# Substitutions in an antibody against glutaredoxin

The target is glutaredoxin, a small protein of a family known for thiol-disulfide exchange. The site combines loops with helical surfaces and mixes acidic, basic and nonpolar side chains.

Target sequence: MNKMNIIMYTKNNCPNCMRAEFMFSACPTPVNIEKRNVDENEEHYEFLTKIMRSNTLPTFLVPDTHGSYEENGKMYEGYHGFEENLGRLQELLGL

The binder is an antibody Fv. Its residues are marked HC (heavy chain) or LC (light chain) and numbered sequentially along each chain.

Starting design: VH: QITLKESGPTLVKPTQTLTLTCTVSGFSLTSYAVHWIRQPPGKALEWLGVIFDDGFKIYNAAFMSRLTITKDNSKNQVVLTMNNMDPVDTATYYCARYERRLWTLDYWGQGTLVTVSS VL: DIQMTQSPSSLSASVGDRVTITCKASQDNDFGSAWYQQKPGKAPKLLIYDTSTRFTGVPDRFSGSGYGTDFTFTISSLQPEDIATYFCQQGGLTGLTFGQGTKLEIK

Computed backbone of the complex, before any changes:
Amino acid sequence: MNKMNIIMYTKNNCPNCMRAEFMFSACPTPVNIEKRNVDENEEHYEFLTKIMRSNTLPTFLVPDTHGSYEENGKMYEGYHGFEENLGRLQELLGL
Amino acid sequence: QITLKESGPTLVKPTQTLTLTCTVSGFSLTSYAVHWIRQPPGKALEWLGVIFDDGFKIYNAAFMSRLTITKDNSKNQVVLTMNNMDPVDTATYYCARYERRLWTLDYWGQGTLVTVSS
Amino acid sequence: DIQMTQSPSSLSASVGDRVTITCKASQDNDFGSAWYQQKPGKAPKLLIYDTSTRFTGVPDRFSGSGYGTDFTFTISSLQPEDIATYFCQQGGLTGLTFGQGTKLEIK
Repeated sequence: MNKMNIIMYTKNNCPNCMRAEFMFSACPTPVNIEKRNVDENEEHYEFLTKIMRSNTLPTFLVPDTHGSYEENGKMYEGYHGFEENLGRLQELLGL
Repeated sequence: QITLKESGPTLVKPTQTLTLTCTVSGFSLTSYAVHWIRQPPGKALEWLGVIFDDGFKIYNAAFMSRLTITKDNSKNQVVLTMNNMDPVDTATYYCARYERRLWTLDYWGQGTLVTVSS
Repeated sequence: DIQMTQSPSSLSASVGDRVTITCKASQDNDFGSAWYQQKPGKAPKLLIYDTSTRFTGVPDRFSGSGYGTDFTFTISSLQPEDIATYFCQQGGLTGLTFGQGTKLEIK
């Protein structure tokens, strides 16, 4: 599978999370979005708040060999906010 | 009944260390985060920092070099320590409980005014 | 850094009037807003959280609304006991940001 795996932290009632999902669904390049709702899972809440220290949703973990975060042997970088990172996300997806 | 109350000195000289105690009742410090906020006279509230239910701490970067927040769960006390006080630190200091389900501060102390002057 | 700009800084209105206070956040973080009432010498009281939800025990004349970065707090019919300073807060966990407050007086 040539899909890129992007992790997206969300909460209930998150308009910019929905905008991000619309962009991903319209993407011609295959991408897998793993959603992590912090209202539904304590481990995701703890990671967002204490490790990433993000105050903005959605927050993404994007594959990056020089990234700050490791999960399952892969490196990621944190992108805090959808509009703040729109250009970077579009470039990553070939949009 | 959920209450928080700030106590400590009301007058501090420049360069001295401020220590304030927030005493809580009606909830457990092992279940809730507590924040410290201050309001200089005539100015907006400033967030200082938080201590989480498990003791993890996050401070406002502007204050982190001289700010410490600690707690004693068995005494229901959260303690703010701020070193090297200056007249610009004159403010009313509040502690407040964070309610995760609301994503905001639901109960506050009444505040204590701390004046920093020679 | 996120900033909250609240207006007006003071307001004078008559009993029964509709009162509106606004806040604008410099960035949309999708945590919404909260609104507090504070009377002199008293602890702030939470009125509205998550932009539009009233906290327990808050009378229904108090309401909130907003989207993105623009938030509004309304008292539908001003009562004498509503004399206070009101301030907004952008939601979130850390780095909490507050409006400068609106002092409300009754004519």

All structures and outcomes here are computed predictions, plausible but untested by experiment. Each step modifies the parent, the best design so far.

## 1. What do LC N29D and LC G95L do?

They are expected to hurt, so the parent stays. LC N29, in CDR-L1, hydrogen-bonds to the target backbone at N55 and L57 and rests on T56, while LC G95, in CDR-L3, grazes target N55. The variant cannot be placed reliably, leaving open whether the new charge or the added bulk is responsible.

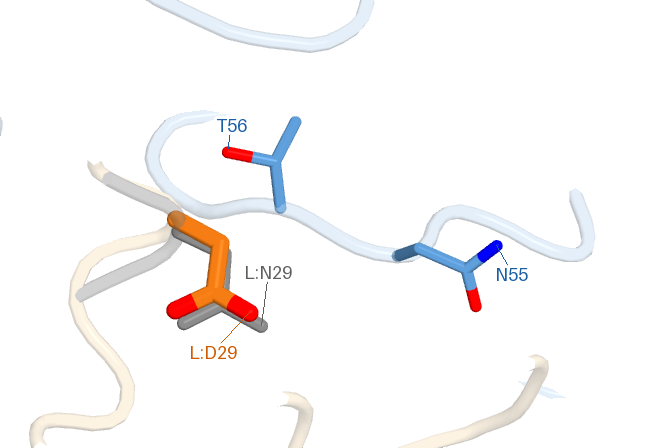
LC N29D is shown with the old side chain in gray, the new one in orange, and target N55 and T56 in blue. Dashes in these pictures mark polar contacts in a single prediction; the text counts only contacts that most of the models share.

## 2. How do HC F56Y and HC R100Y fare?

The modelled interface deteriorates, and both are dropped. HC F56, in CDR-H2, lies against target K50. HC R100, in CDR-H3, forms a salt bridge with target E42, hydrogen-bonds to the V38 backbone and leans on Y45. Tyrosine cannot supply that salt bridge, which may matter, but the variant has no dependable pose to inspect.

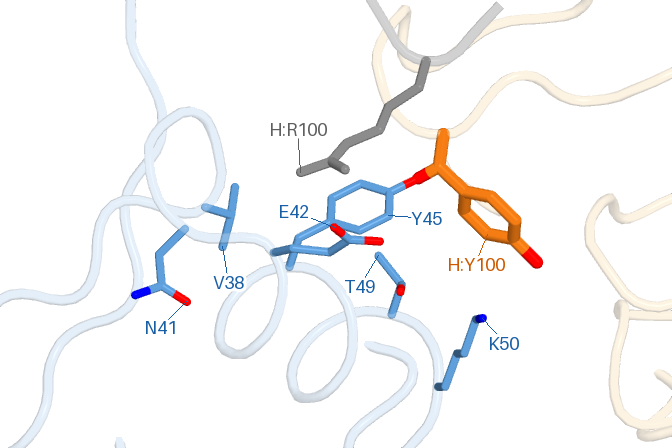
HC R100Y appears with target residues including V38, E42 and Y45.

## 3. What if HC F56Y comes with HC A33Q?

This pair is expected to help and enters the parent. In CDR-H1, HC A33 has no stable contact, whereas the longer glutamine hydrogen-bonds to target Y45. HC Y56 stays against target K50 and adds a hydrogen bond to R53. LC L93 also settles onto target Y45. Both substitutions put polar groups within reach of partners, so either may contribute.

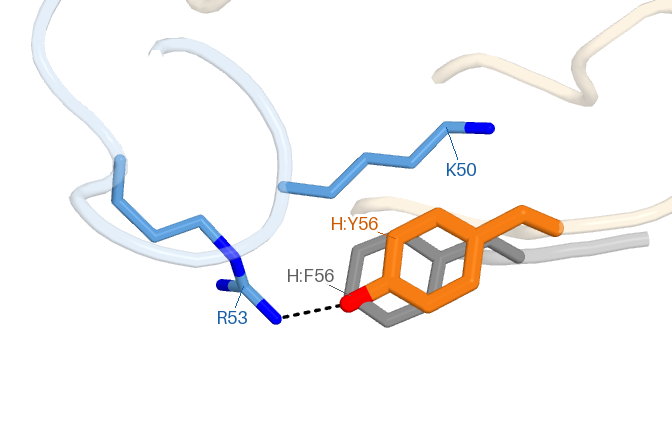
HC F56Y is drawn with target K50 and R53.

## 4. What follows from HC F52L and HC R100V?

The modelled interface deteriorates sharply, and the parent stands. The ring of HC F52, in CDR-H2, meets target Y45 and K50, while HC R100 engages target E42 and Y45. No trustworthy pose emerges, but losing a flat aromatic face and a long cationic side chain plausibly weakens the predicted hold on this helix.

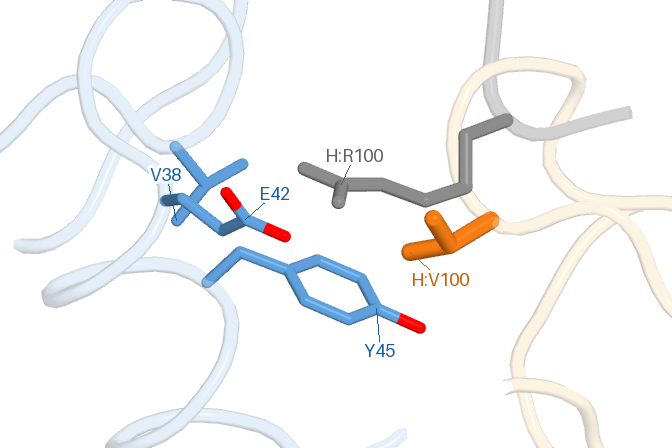
HC R100V is shown with target V38, E42 and Y45.

## 5. What about HC R100P with LC T94R?

These are expected to hurt badly, and neither is kept. Proline cannot replace the salt bridge from HC R100 to target E42, and it restricts the loop's shape. LC T94, in CDR-L3, hydrogen-bonds through its backbone to target N55, an arrangement a large arginine might disturb. The variant's placement is too uncertain to confirm either idea.

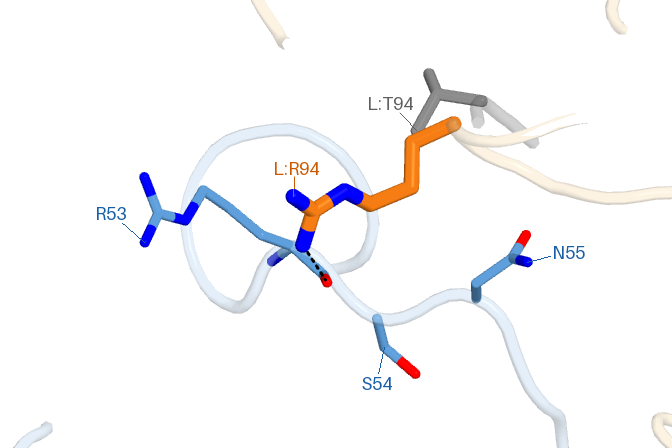
LC T94R appears with target R53, S54 and N55.

## 6. What comes of HC L102K and LC G32Y?

The modelled interface deteriorates, leaving the parent unchanged. HC position 102, in CDR-H3, makes no lasting contact with either side chain. In CDR-L1, LC Y32 gains a hydrogen bond to the target N13 backbone, where glycine contributes no steady contact. Elsewhere, LC T94 meets target T49, but HC Y56 loses its bond to target R53. These mixed changes do not clearly explain the result.

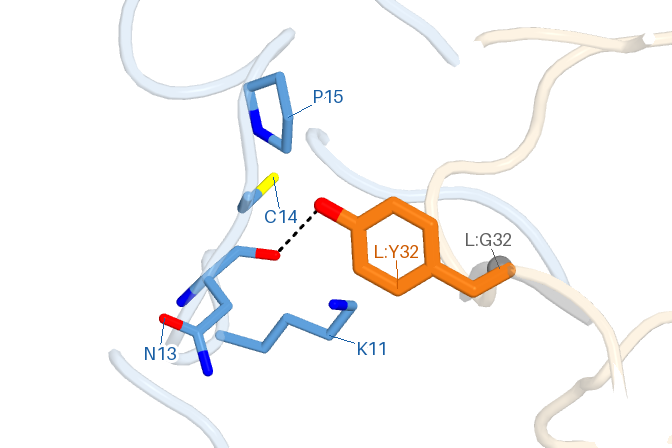
LC G32Y is drawn with target K11, N13, C14 and P15.

## 7. How does the design respond to HC R101E and LC G95R?

The modelled interface improves, and both are carried forward. Where glycine only brushes target N55, LC R95 forms a hydrogen bond to it through its own backbone, perhaps because the loop is less flexible. HC position 101, in CDR-H3, has no steady contact before or after, although its charge reversal could act indirectly.

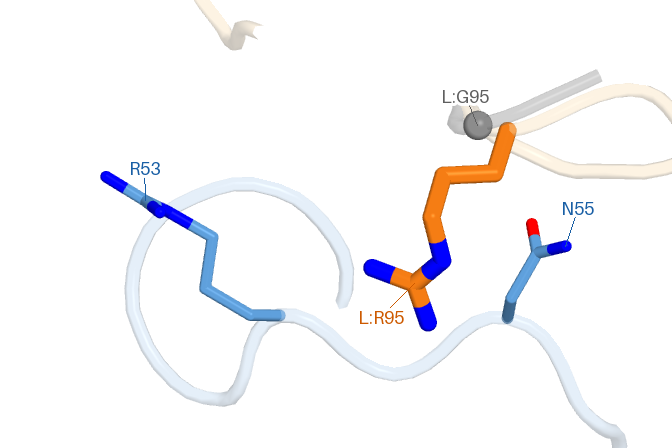
LC G95R is shown with target R53 and N55.

## 8. What happens with HC I58L and LC F31G?

They are expected to hurt greatly and are discarded. HC I58, in CDR-H2, rests on target R53, which leucine scarcely reaches. LC F31, in CDR-L1, covers target K11 and L57, and glycine gives up that packing. LC T94 gains contact with target T49, apparently too little to offset the looser fit at both positions.

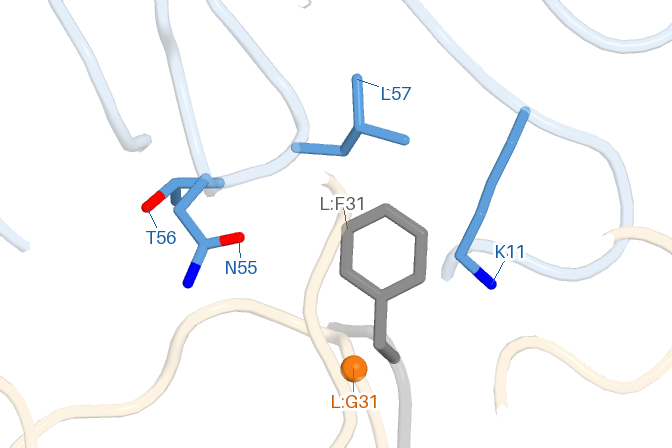
LC F31G appears with target K11, N55, T56 and L57.

## 9. What is the effect of HC I58D and LC L96A?

Together they are expected to help, giving a new parent. HC D58 replaces nonpolar contact with a salt bridge to target R53, a natural match for its positive charge. LC position 96, in CDR-L3, has no stable contact in either form.

Nearby, HC F52 gains packing against target T49, the LC L93 backbone hydrogen-bonds to target Y45, and LC R95 bonds to the target R53 backbone, while HC Y56 loses its bond to that arginine. The salt bridge is an appealing explanation, but the alanine may also help by reshaping its loop.

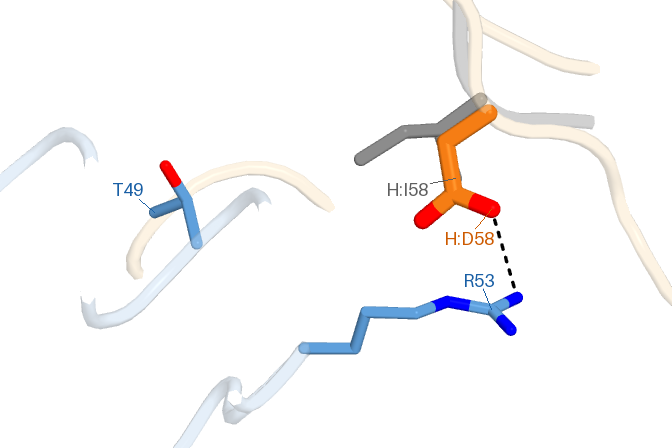
HC I58D is drawn with target T49 and R53.

## 10. Where do HC F52W and LC R95P lead?

The modelled interface deteriorates severely, so the parent is retained. HC W52 keeps contact with target T49 and K50 and adds Y45. LC P95, however, loses the arginine's hydrogen bonds to target R53 and N55. The neighboring LC L93 and LC T94 lose their backbone bonds to target N55, and the former also loses its bond to Y45. Proline has no backbone NH and constrains the chain, so disruption of CDR-L3 seems the likelier cause.

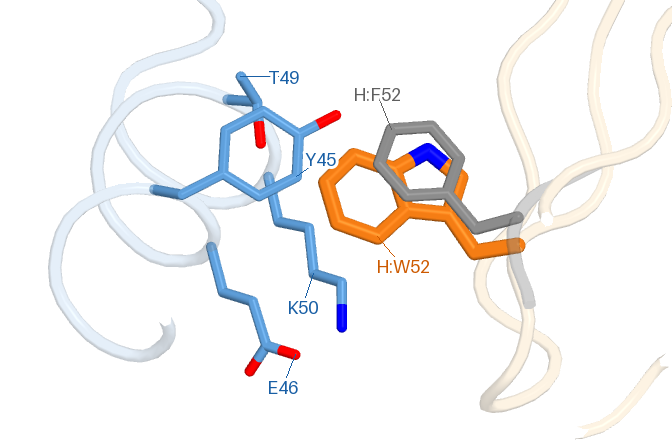
HC F52W is shown with target Y45, E46, T49 and K50.

## 11. What do HC Y56K and LC Q27Y bring?

This step is expected to hurt and is not adopted. HC K56 still touches target K50 but lacks the tyrosine's hydrogen bond to its backbone, and it sets one positive charge beside another. In CDR-L1, LC Y27 trades the glutamine's contact with target E84 for packing and a hydrogen bond at T56. LC R95 also stops packing against target N55. Either substitution could carry the cost.

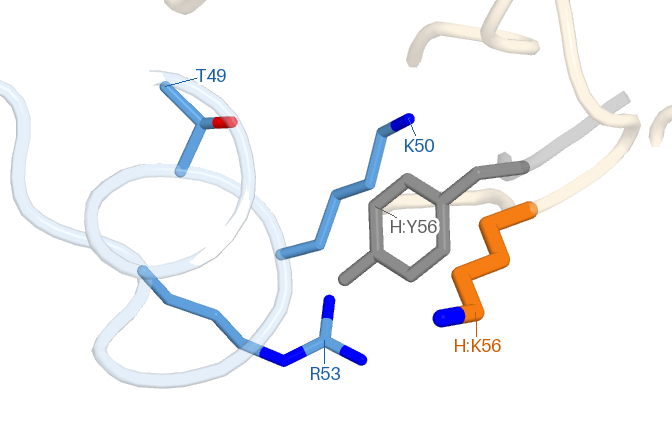
HC Y56K appears with target T49, K50 and R53.

## 12. What if HC R100P is paired with HC W103F?

The modelled interface deteriorates markedly, and the parent stays. HC P100 loses the arginine's contacts with target V38, E42 and Y45. HC W103 spans target K11, V38 and Y45, whereas the smaller phenylalanine only skims D39. With both changes, CDR-H3 largely lets go of this patch, which probably accounts for much of the decline.

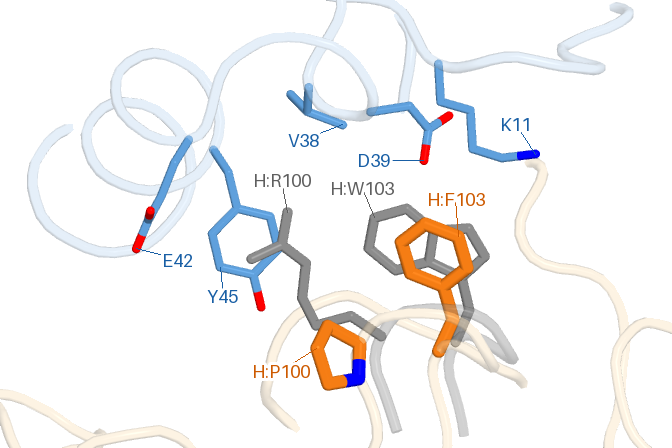
HC W103F and HC R100P are drawn with target K11, V38, D39, E42 and Y45.

## 13. How do LC Q27H and LC D28L compare with the parent?

They are expected to hurt and are set aside. LC H27 leaves target E84 and only grazes E83. LC L28 exchanges the aspartate's hydrogen bond to target N16 for nonpolar contact with P15. Despite some new packing elsewhere, the unchanged LC N29 loses its contacts with target N55, T56 and L57, suggesting that CDR-L1 sits differently.

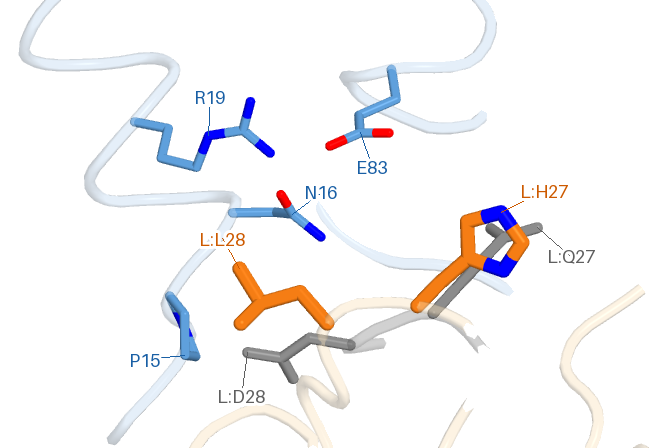
LC D28L and LC Q27H appear with target P15, N16, R19 and E83, with the old binder overlaid on the new pose.

## 14. What results from HC Y56Q and HC R100Y?

The modelled interface deteriorates steeply, and neither is retained. HC Q56 stays against target K50 but lacks the hydrogen bond to its backbone. HC Y100 preserves the contacts with target V38 and Y45, yet loses the salt bridge to E42. A new salt bridge from HC D53 to target K50 does not make up the difference. This suggests that the charge of HC R100 matters, though the step does not isolate it.

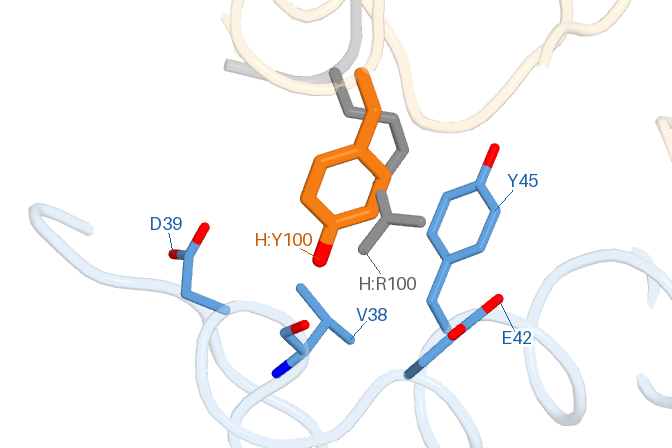
HC R100Y is shown with target V38, D39, E42 and Y45.

## 15. What changes with HC Y56L and LC F31T?

The pair is expected to hurt, so the parent remains. HC L56 touches target K50 without bonding to its backbone. LC T31 merely brushes target K11 and N55, where phenylalanine lies against K11 and L57, and LC D30 loses its backbone bond to target K11. As in step 8, a smaller residue appears unable to fill the ring's place.

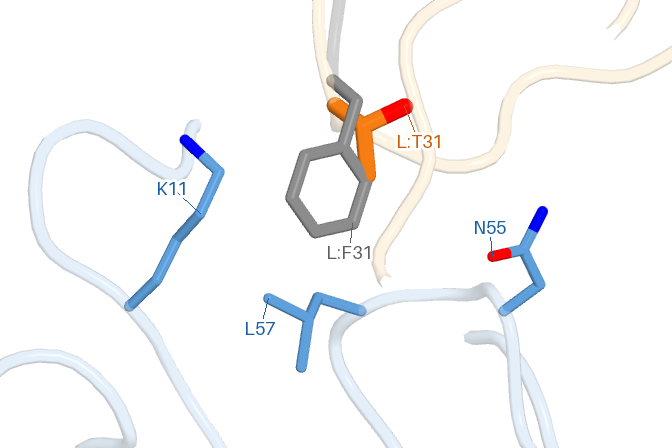
LC F31T is drawn with target K11, N55 and L57.

## Which design comes out best?

The design from step 9 does, with a modelled interface greatly improved over the start. It carries HC A33Q, HC F56Y, HC I58D, HC R101E, LC G95R and LC L96A.

Final design: VH: QITLKESGPTLVKPTQTLTLTCTVSGFSLTSYQVHWIRQPPGKALEWLGVIFDDGYKDYNAAFMSRLTITKDNSKNQVVLTMNNMDPVDTATYYCARYERELWTLDYWGQGTLVTVSS VL: DIQMTQSPSSLSASVGDRVTITCKASQDNDFGSAWYQQKPGKAPKLLIYDTSTRFTGVPDRFSGSGYGTDFTFTISSLQPEDIATYFCQQGGLTRATFGQGTKLEIK

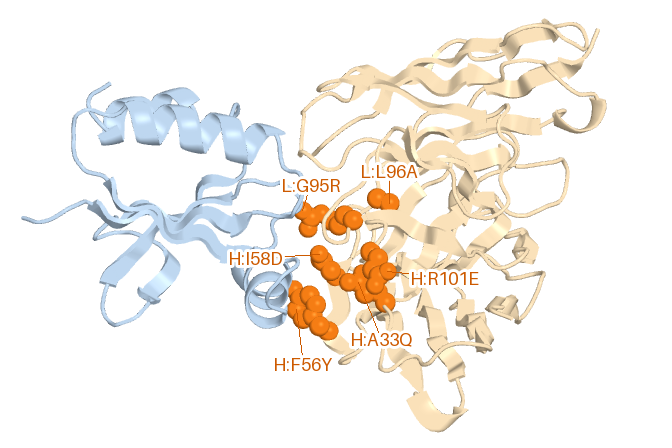
The whole final complex shows the target in pale blue, the binder in pale orange, and side chains that differ from the start as orange spheres.

## What does this target want from a binder?

The predictions favor complementary charges: HC R100 facing target E42, HC D58 facing target R53, and HC D54 facing target K50, despite the like charge of nearby E46. They also favor aromatic packing, with HC F52 on target T49 and K50, HC W103 across target K11, V38 and Y45, and LC F31 on target K11 and L57.

Hydrogen bonds complete the fit. HC Q33 reaches target Y45, and HC Y56 the target K50 backbone. The short polar residues LC D28, N29 and D30 engage target N16 and the N55 to L57 loop. LC L93, T94 and R95 offer their backbones to target N55, while the leucine lies along target Y45, L48 and T49.

Because substitutions come in pairs, individual roles remain inferences. Within that limit, the predictions argue against uncharged replacements for HC R100, proline at HC 100 or LC 95, smaller residues at LC 31 or HC 103, and losing the ring of HC Y56. They also disfavor gaining a contact at the expense of the backbone hydrogen bonds around target N55.